# Side chains at the interface of a DUF600 minibinder

The target is a protein of the DUF600 family, or possibly one domain of it, and the binder is a 75-residue miniprotein.

Target sequence: MSFLKKSELVNVVVNEIIYVAPEDWATIVYYAERLRDEVIGIRNMNVSKCWLGKGMIPYDNSKGPPLKVSVELFDAVDELFEYSEKSGDAWSGLLLKIDDTGKYINKFYYEGTPLLDGDDNELNRRMDEFTE

Starting binder: FYRGNYLALPDEGLEAYLKELYEAAFPGVTVESVDVDGEIITIVYIDPDGDRGTASFRRTDLRPVVERLIEKAEA

Backbone model:
């Protein structure tokens, strides 16, 4: 497995997220799931939240603009998933937190699909993984 | 919830159906909008904490998404 290739594909995903973000985002949390299905192909879903105003305390994020998720973003995540599958690194969940400088941190999950399954408790726990 | 031919609903009907279903499946969530135009379906919601989020999936995934939401709403 090439870690450079996996990192390149994650960078593509991040760039596609930034491309659809409102101009003044301060933080984006993006969580996606993929699951190989014998009939449908790849089951997919994502949730995201966007907060505005870097450095503002408190953030007024109760009505932050939606991320207008694109086909290109879905395709980028699919490509990362397919590469990971072929490389023996089949994740089912990807969490990204992106700041307004374009720096990001990520986590892959390898067990369960709480978003696809409607497991609110685990989904919320994952969405808050990078909250301090 | 209607399990029949929701795939044949016109866009406005499908949008209204998904709003009602999503709100039933996630108590305390308010759906602000649903967009079913094109390849990606997007649901914009306000969670119980007042945060706006988006949930998205490909239109080709609609059936299993709806089936799961119905199970959750009726649990």

The site centers on a target strand running from I42 to K49, flanked by loops and short helices at D60–D78 and around D117. The binder's third strand pairs with this strand, while its second strand and last helix lie against the surroundings.

All structures and binding outcomes here are computational estimates, and none has been measured. Each variant is compared with the working design, the best one so far.

## D51K/R52E

Binder D51 forms a salt bridge with target K49, while binder R52 hydrogen-bonds to the backbone of target S62, K63 and G64. Reversing both charges is predicted to impair binding severely.

No reliable pose emerges. A lysine facing target K49 could be repelled, but the paired replacements cannot be separated. The starting binder remains the working design.

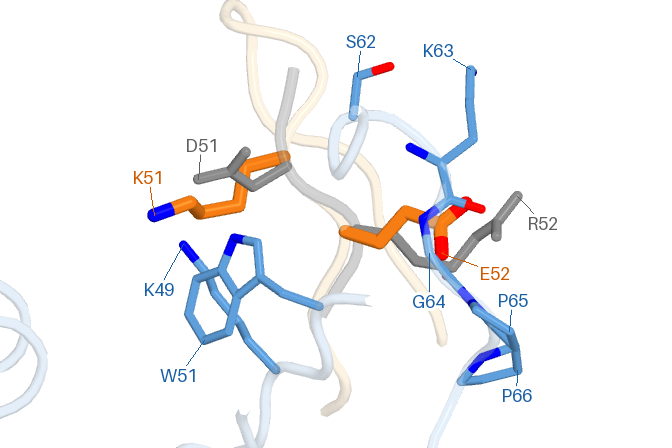
D51K/R52E laid onto the earlier pose near target K49 and S62–P66, with old side chains gray, new ones orange and target residues blue. The close-ups each come from a single predicted structure, whose polar contacts are dashed; a bond that most other predictions lack is treated as absent in the text.

## T42S/G53L

Binder T42 has no steady target contact, and G53, in the pairing strand, only grazes target S48 and K49. With both replaced, predicted affinity rises.

S42 still makes no steady contact, but L53 packs against target V47 and K49. The added nonpolar surface is the likelier explanation, and it comes despite the loss of binder D47's salt bridge to K49. Both replacements enter the working design.

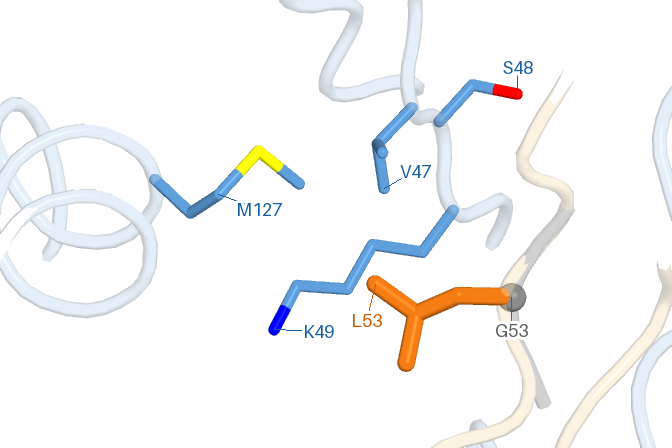
G53L beside target V47, S48, K49 and M127.

## F57E/R68Q

Binder F57 rests on target M45, and R68, in the last helix, hydrogen-bonds to the backbone of target D117. This variant ranks far lower and is dropped.

The complex cannot be modelled with confidence. Glutamate is a poor partner for methionine's greasy side chain, though losing the arginine may also matter.

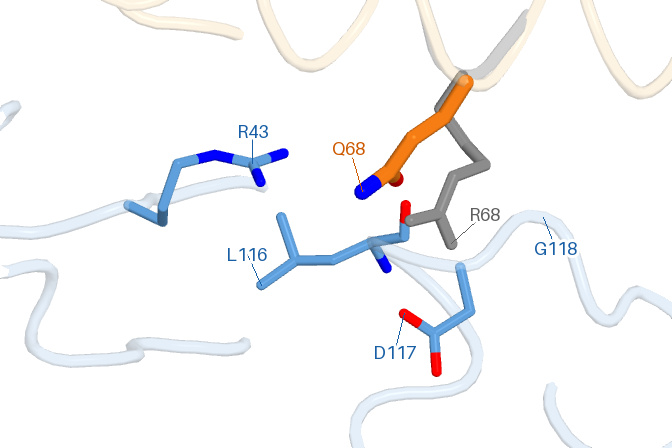
R68Q laid onto the earlier pose near target R43 and L116–G118.

## D61Q/R68F

Binder D61 makes a salt bridge with target R43, and R68 reaches target D117. Removing both charges is predicted to impair binding.

Q61 hydrogen-bonds to the backbone of target I40, and F68 lies against target D117 and G118. These contacts apparently fail to make up for the lost salt bridge and the arginine's hydrogen bond. Neither replacement is kept.

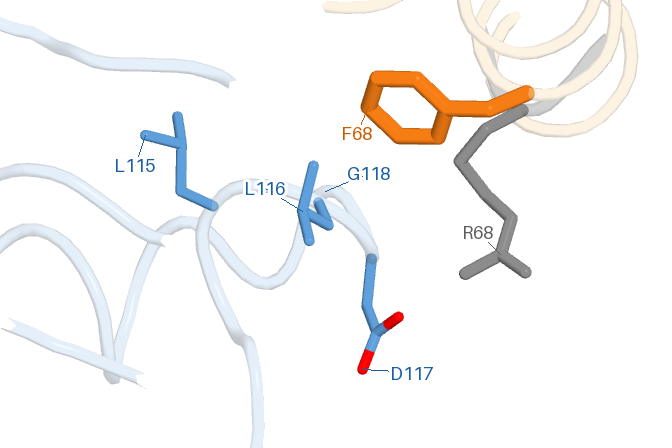
R68F next to target L115–G118.

## G50Q/F57D

Binder G50 has no steady partner, while F57 covers target M45. Predicted affinity falls sharply, so the working design stands.

Q50 finds no partner either, and D57 scarcely reaches M45. Neighboring binder R58 also loses its hold on target N44 and D78. Both variants with an acid at 57 fare badly, suggesting that this spot needs nonpolar packing.

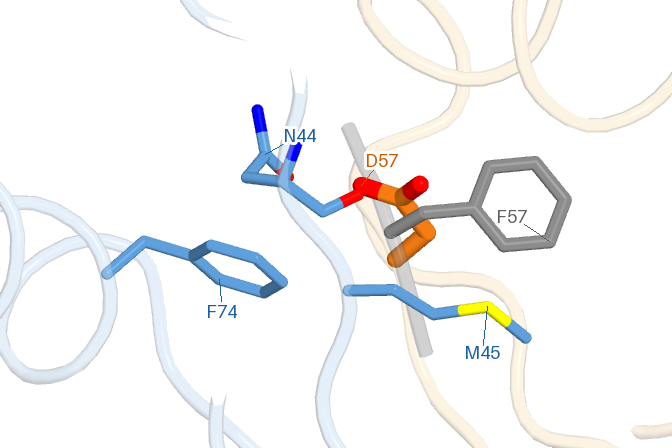
F57D among target N44, M45 and F74.

## F26Y/D51N

Binder F26 touches target G118 and D120 from a loop, and D51 pairs with target K49. The variant ranks about level with the working design and is not adopted.

Y26 still meets D120, while N51 gives up the salt bridge. That bridge therefore looks dispensable, even though the earlier variant with a positive charge here ranked far lower.

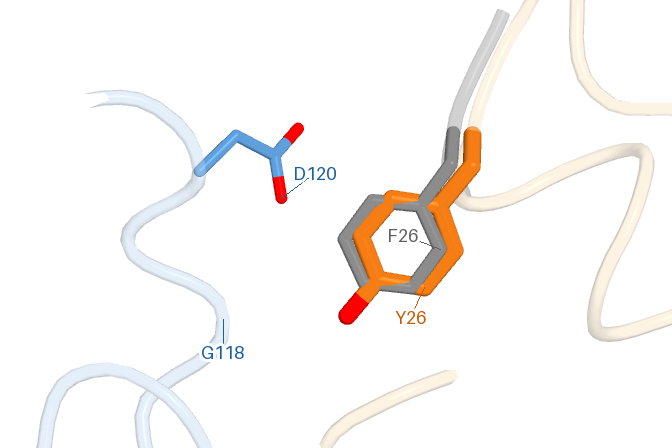
F26Y near target G118 and D120.

## A55F/R58T

Binder A55 brushes target M45–V47. R58 packs against target N44 and F74 and forms salt bridges with target D75 and D78. The predicted loss of binding is large, and the pair is discarded.

There is no dependable pose to inspect. Threonine lacks arginine's reach and charge, and a phenylalanine might crowd the paired strands, so either could be responsible.

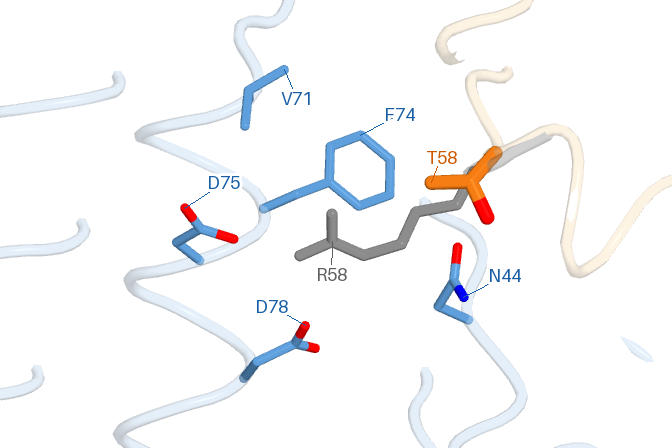
R58T laid onto the earlier pose near target N44, F74, D75 and D78.

## F26H/R58K

These replacements alter binder F26, against target G118 and D120, and R58, against target N44, F74, D75 and D78. Predicted affinity is essentially unchanged, as is the working design.

H26 makes only a glancing contact with D120. K58 reproduces the arginine's contacts, salt bridges included, suggesting that either long, positive side chain will serve.

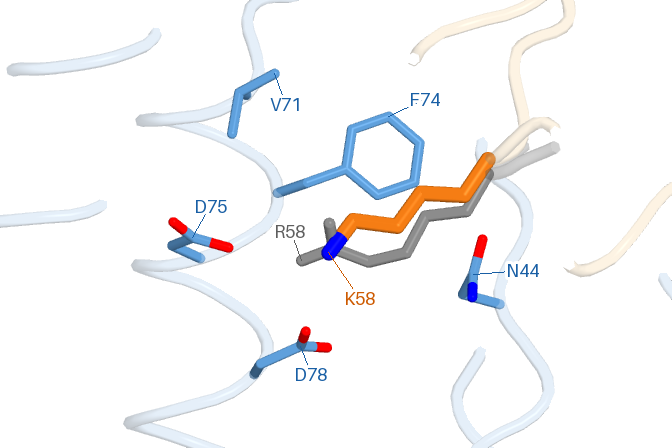
R58K with target N44, V71, F74, D75 and D78.

## E20D/I40L

Binder E20 makes no steady target contact, while binder I40, on the second strand, packs against target V71 and F74. Together the replacements are predicted to improve binding.

D20 stays out of the interface. L40 keeps the old contacts and adds target V69 and S70, and binder D61 now touches target N44. Leucine, which branches farther from the backbone, probably fits this largely nonpolar patch better, although it is not tested alone. Both replacements are carried forward.

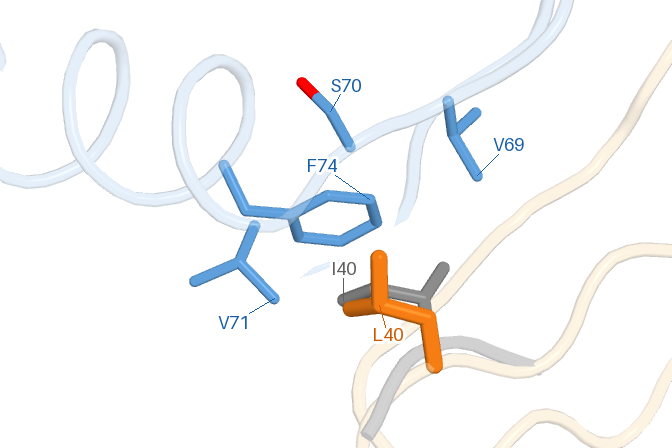
I40L against target V69, S70, V71 and F74.

## L40R/R58H

Binder L40 covers target V69–V71 and F74, and R58 bridges to target D75 and D78. This combination ranks lower and is set aside.

R40 loses V69, while H58 still touches F74 but forms neither salt bridge. Histidine is shorter and usually uncharged, which plausibly explains part of the decline, as could placing a charge on the nonpolar patch.

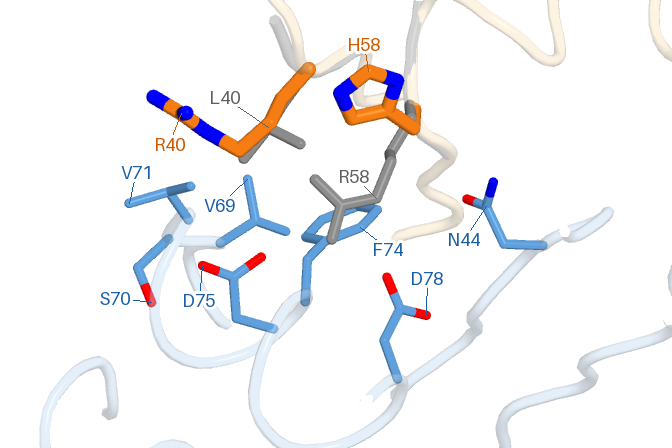
L40R/R58H around target N44, V69–V71, F74, D75 and D78.

## L40F/R52M

Binder L40 sits on the patch around target V71, and R52 hydrogen-bonds to the backbone of target N61, S62 and G64. Predicted affinity falls, and the working design is retained.

F40 touches the same residues as leucine, while M52 loses the hydrogen bonds. That loss could matter, but so could the fit of a larger, rigid ring at 40.

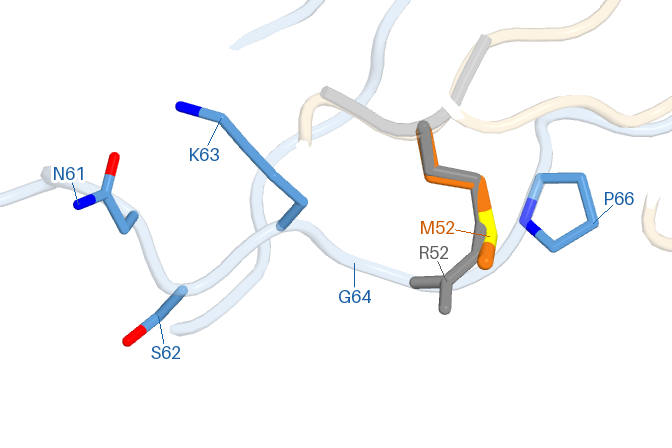
R52M beside target N61–G64 and P66.

## L53D/V65R

Binder L53 packs against target V47 and K49, and V65, in the last helix, just reaches target R43. The change is predicted to impair binding and is not kept.

D53 keeps the same neighbors but puts a charge against valine. R65 gains contacts with target M45 and L116, yet lies close to the positive R43. Either mismatch could outweigh the new packing.

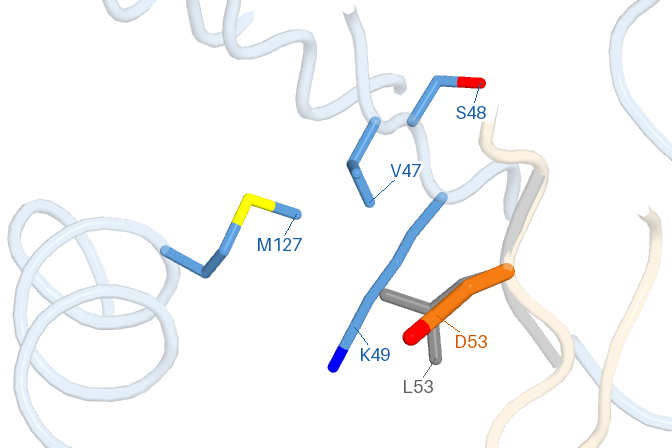
L53D near target V47, S48, K49 and M127.

## R58V/V65Y

Binder R58 pairs with target D75 and D78, whereas V65 has only a light contact with target R43. The variant ranks far below the working design, which stays in place.

V58 retains the contacts with target N44 and F74 but cannot form salt bridges. Y65 reaches target M45, and binder D61 loses its bridge to R43. Given how well lysine substituted, the missing charge at 58 is the leading suspect.

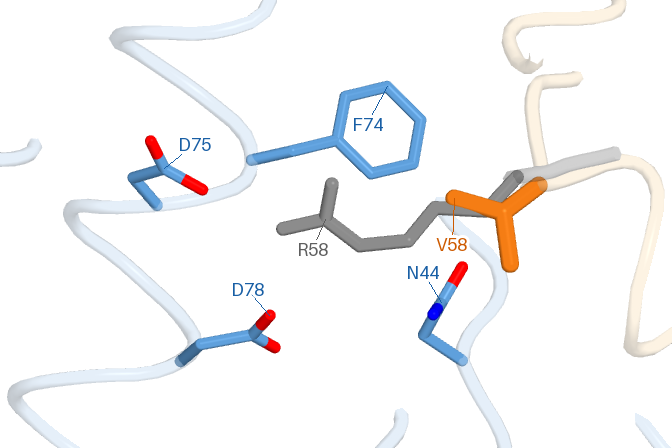
R58V facing target N44, F74, D75 and D78.

## V44L/V65E

Binder V44 touches target P66, and V65 sits at the edge of target R43. Here predicted affinity drops steeply, and both replacements are rejected.

L44 still touches P66, E65 lies against target M45, and binder R52 loses target S62. An acid on methionine may be costly, as suspected at binder position 57, but the contacts do not clearly explain so large a fall.

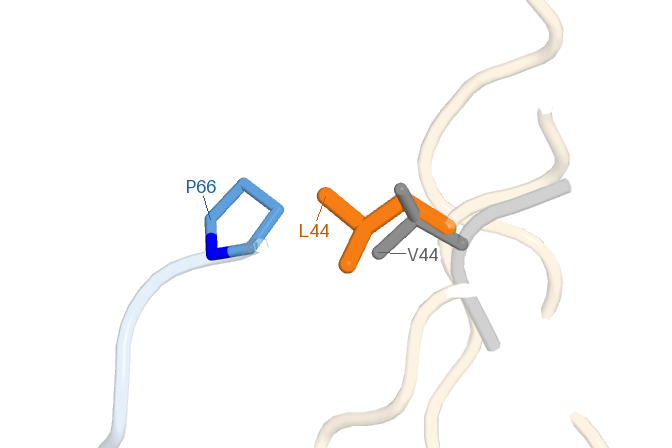
V44L beside target P66.

## G50Q/R52D

Binder G50 skims target D60 and S62, and R52 bonds to the target backbone nearby. Replacing them is predicted to impair binding, so neither is carried forward.

Q50 gains hydrogen bonds to target K49 and D128, but D52 keeps only packing against target K63. Aspartate may suit backbone carbonyls poorly, and giving up glycine could strain the start of the binder's strand.

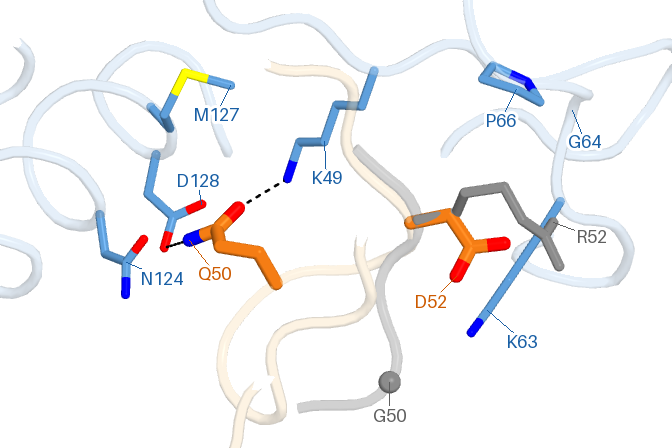
G50Q/R52D near target K49, K63, G64, P66, N124 and D128.

## L53D/D61Q

Binder L53 lies on target V47 and K49, while D61 pairs with target R43 and hydrogen-bonds to the backbone of target N44. The variant ranks lower, leaving the working design as it is.

D53 now forms a salt bridge with K49, while Q61 loses the one with R43. Each replacement has appeared in another lower-ranking variant, which suggests, without isolating either, that leucine suits 53 and an acid suits 61.

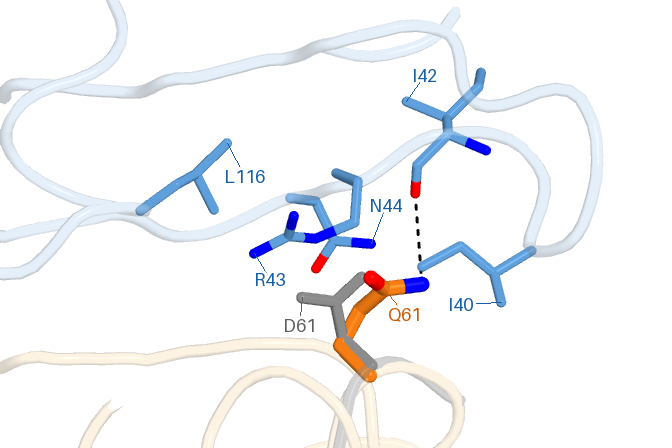
D61Q with target I40, I42, R43, N44 and L116.

## F26E/R52V

Binder F26 contacts target G118 and D120, and R52 bonds to the backbone of target N61, S62 and G64. Predicted affinity holds about steady, and the variant is not taken up.

E26 sits near the like-charged D120, perhaps offset by a new salt bridge from binder K72 to that residue. V52 makes only faint contacts. Arginine's hydrogen bonds thus appear optional, so their loss alone is unlikely to explain the earlier declines involving position 52.

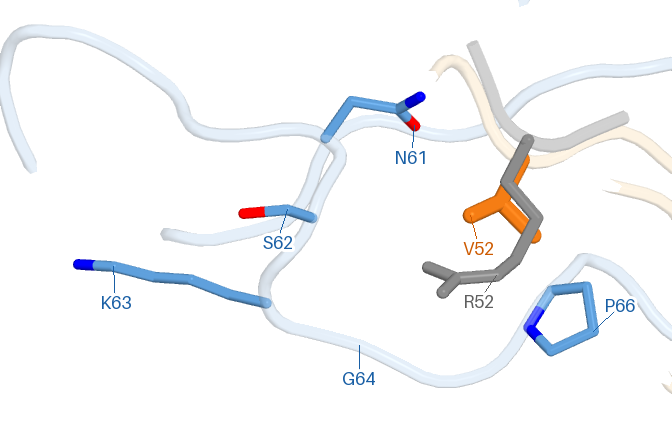
R52V near target N61–G64 and P66.

## S42I/V65Y

Binder S42 lightly touches target V69, as V65 does target R43. This pair ranks about the same as the working design and is not retained.

I42 packs against V69, but binder L40 loses that contact, so the gain may be only a trade. Y65 again meets target M45. Its apparent tolerance here points to R58V as the main cause of the earlier steep fall.

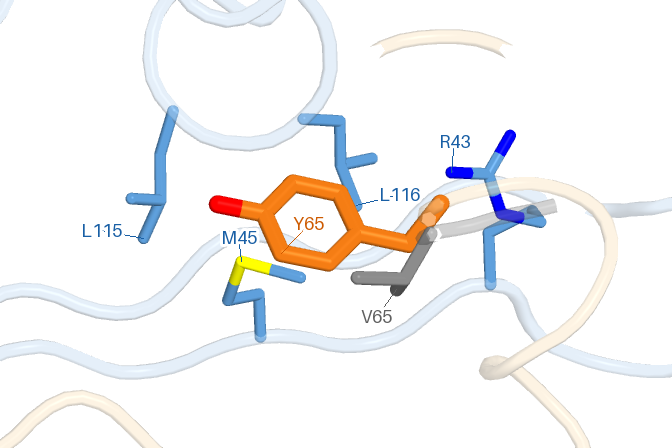
V65Y among target R43, M45, L115 and L116.

## The final design

The best design carries E20D/I40L/T42S/G53L. It ranks far above the starting binder and has a confidently predicted interface.

Final binder: FYRGNYLALPDEGLEAYLKDLYEAAFPGVTVESVDVDGELISIVYIDPDGDRLTASFRRTDLRPVVERLIEKAEA

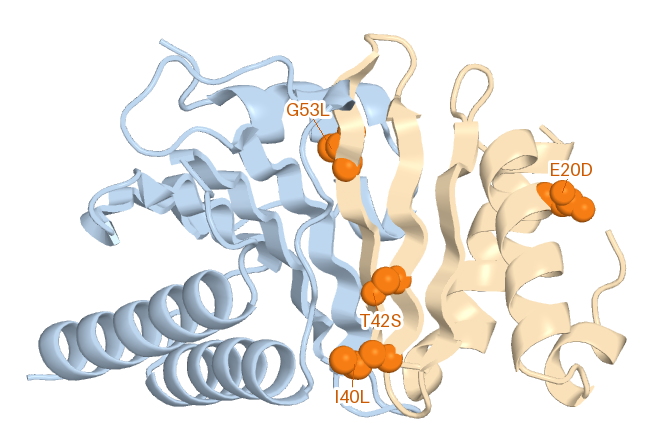
The final complex, with the target pale blue, the binder pale orange and side chains that differ from the start as orange spheres.

## What this target wants from a binder

The predictions favor a paired strand, with binder T54 and S56 bonding to the backbone of target S48 and N46, supported by nonpolar side chains. Leucine at binder 40 covers target V69–V71 and F74, leucine at 53 meets target V47 and K49, and phenylalanine at 57 covers target M45.

They also favor arginine or lysine at binder 58, facing target D75 and D78, and aspartate at 61, facing target R43. Binder R68, against target D117, is worth keeping on weaker evidence. Binder positions 26, 51 and 52 accept some substitutions with little predicted change.

The choices to avoid are short or uncharged residues at 58, acids at 52, 53 or 57, lysine at 51, arginine or phenylalanine at 40, and either charge at 65. Because every variant pairs replacements, these preferences are inferences, firmest where several variants agree.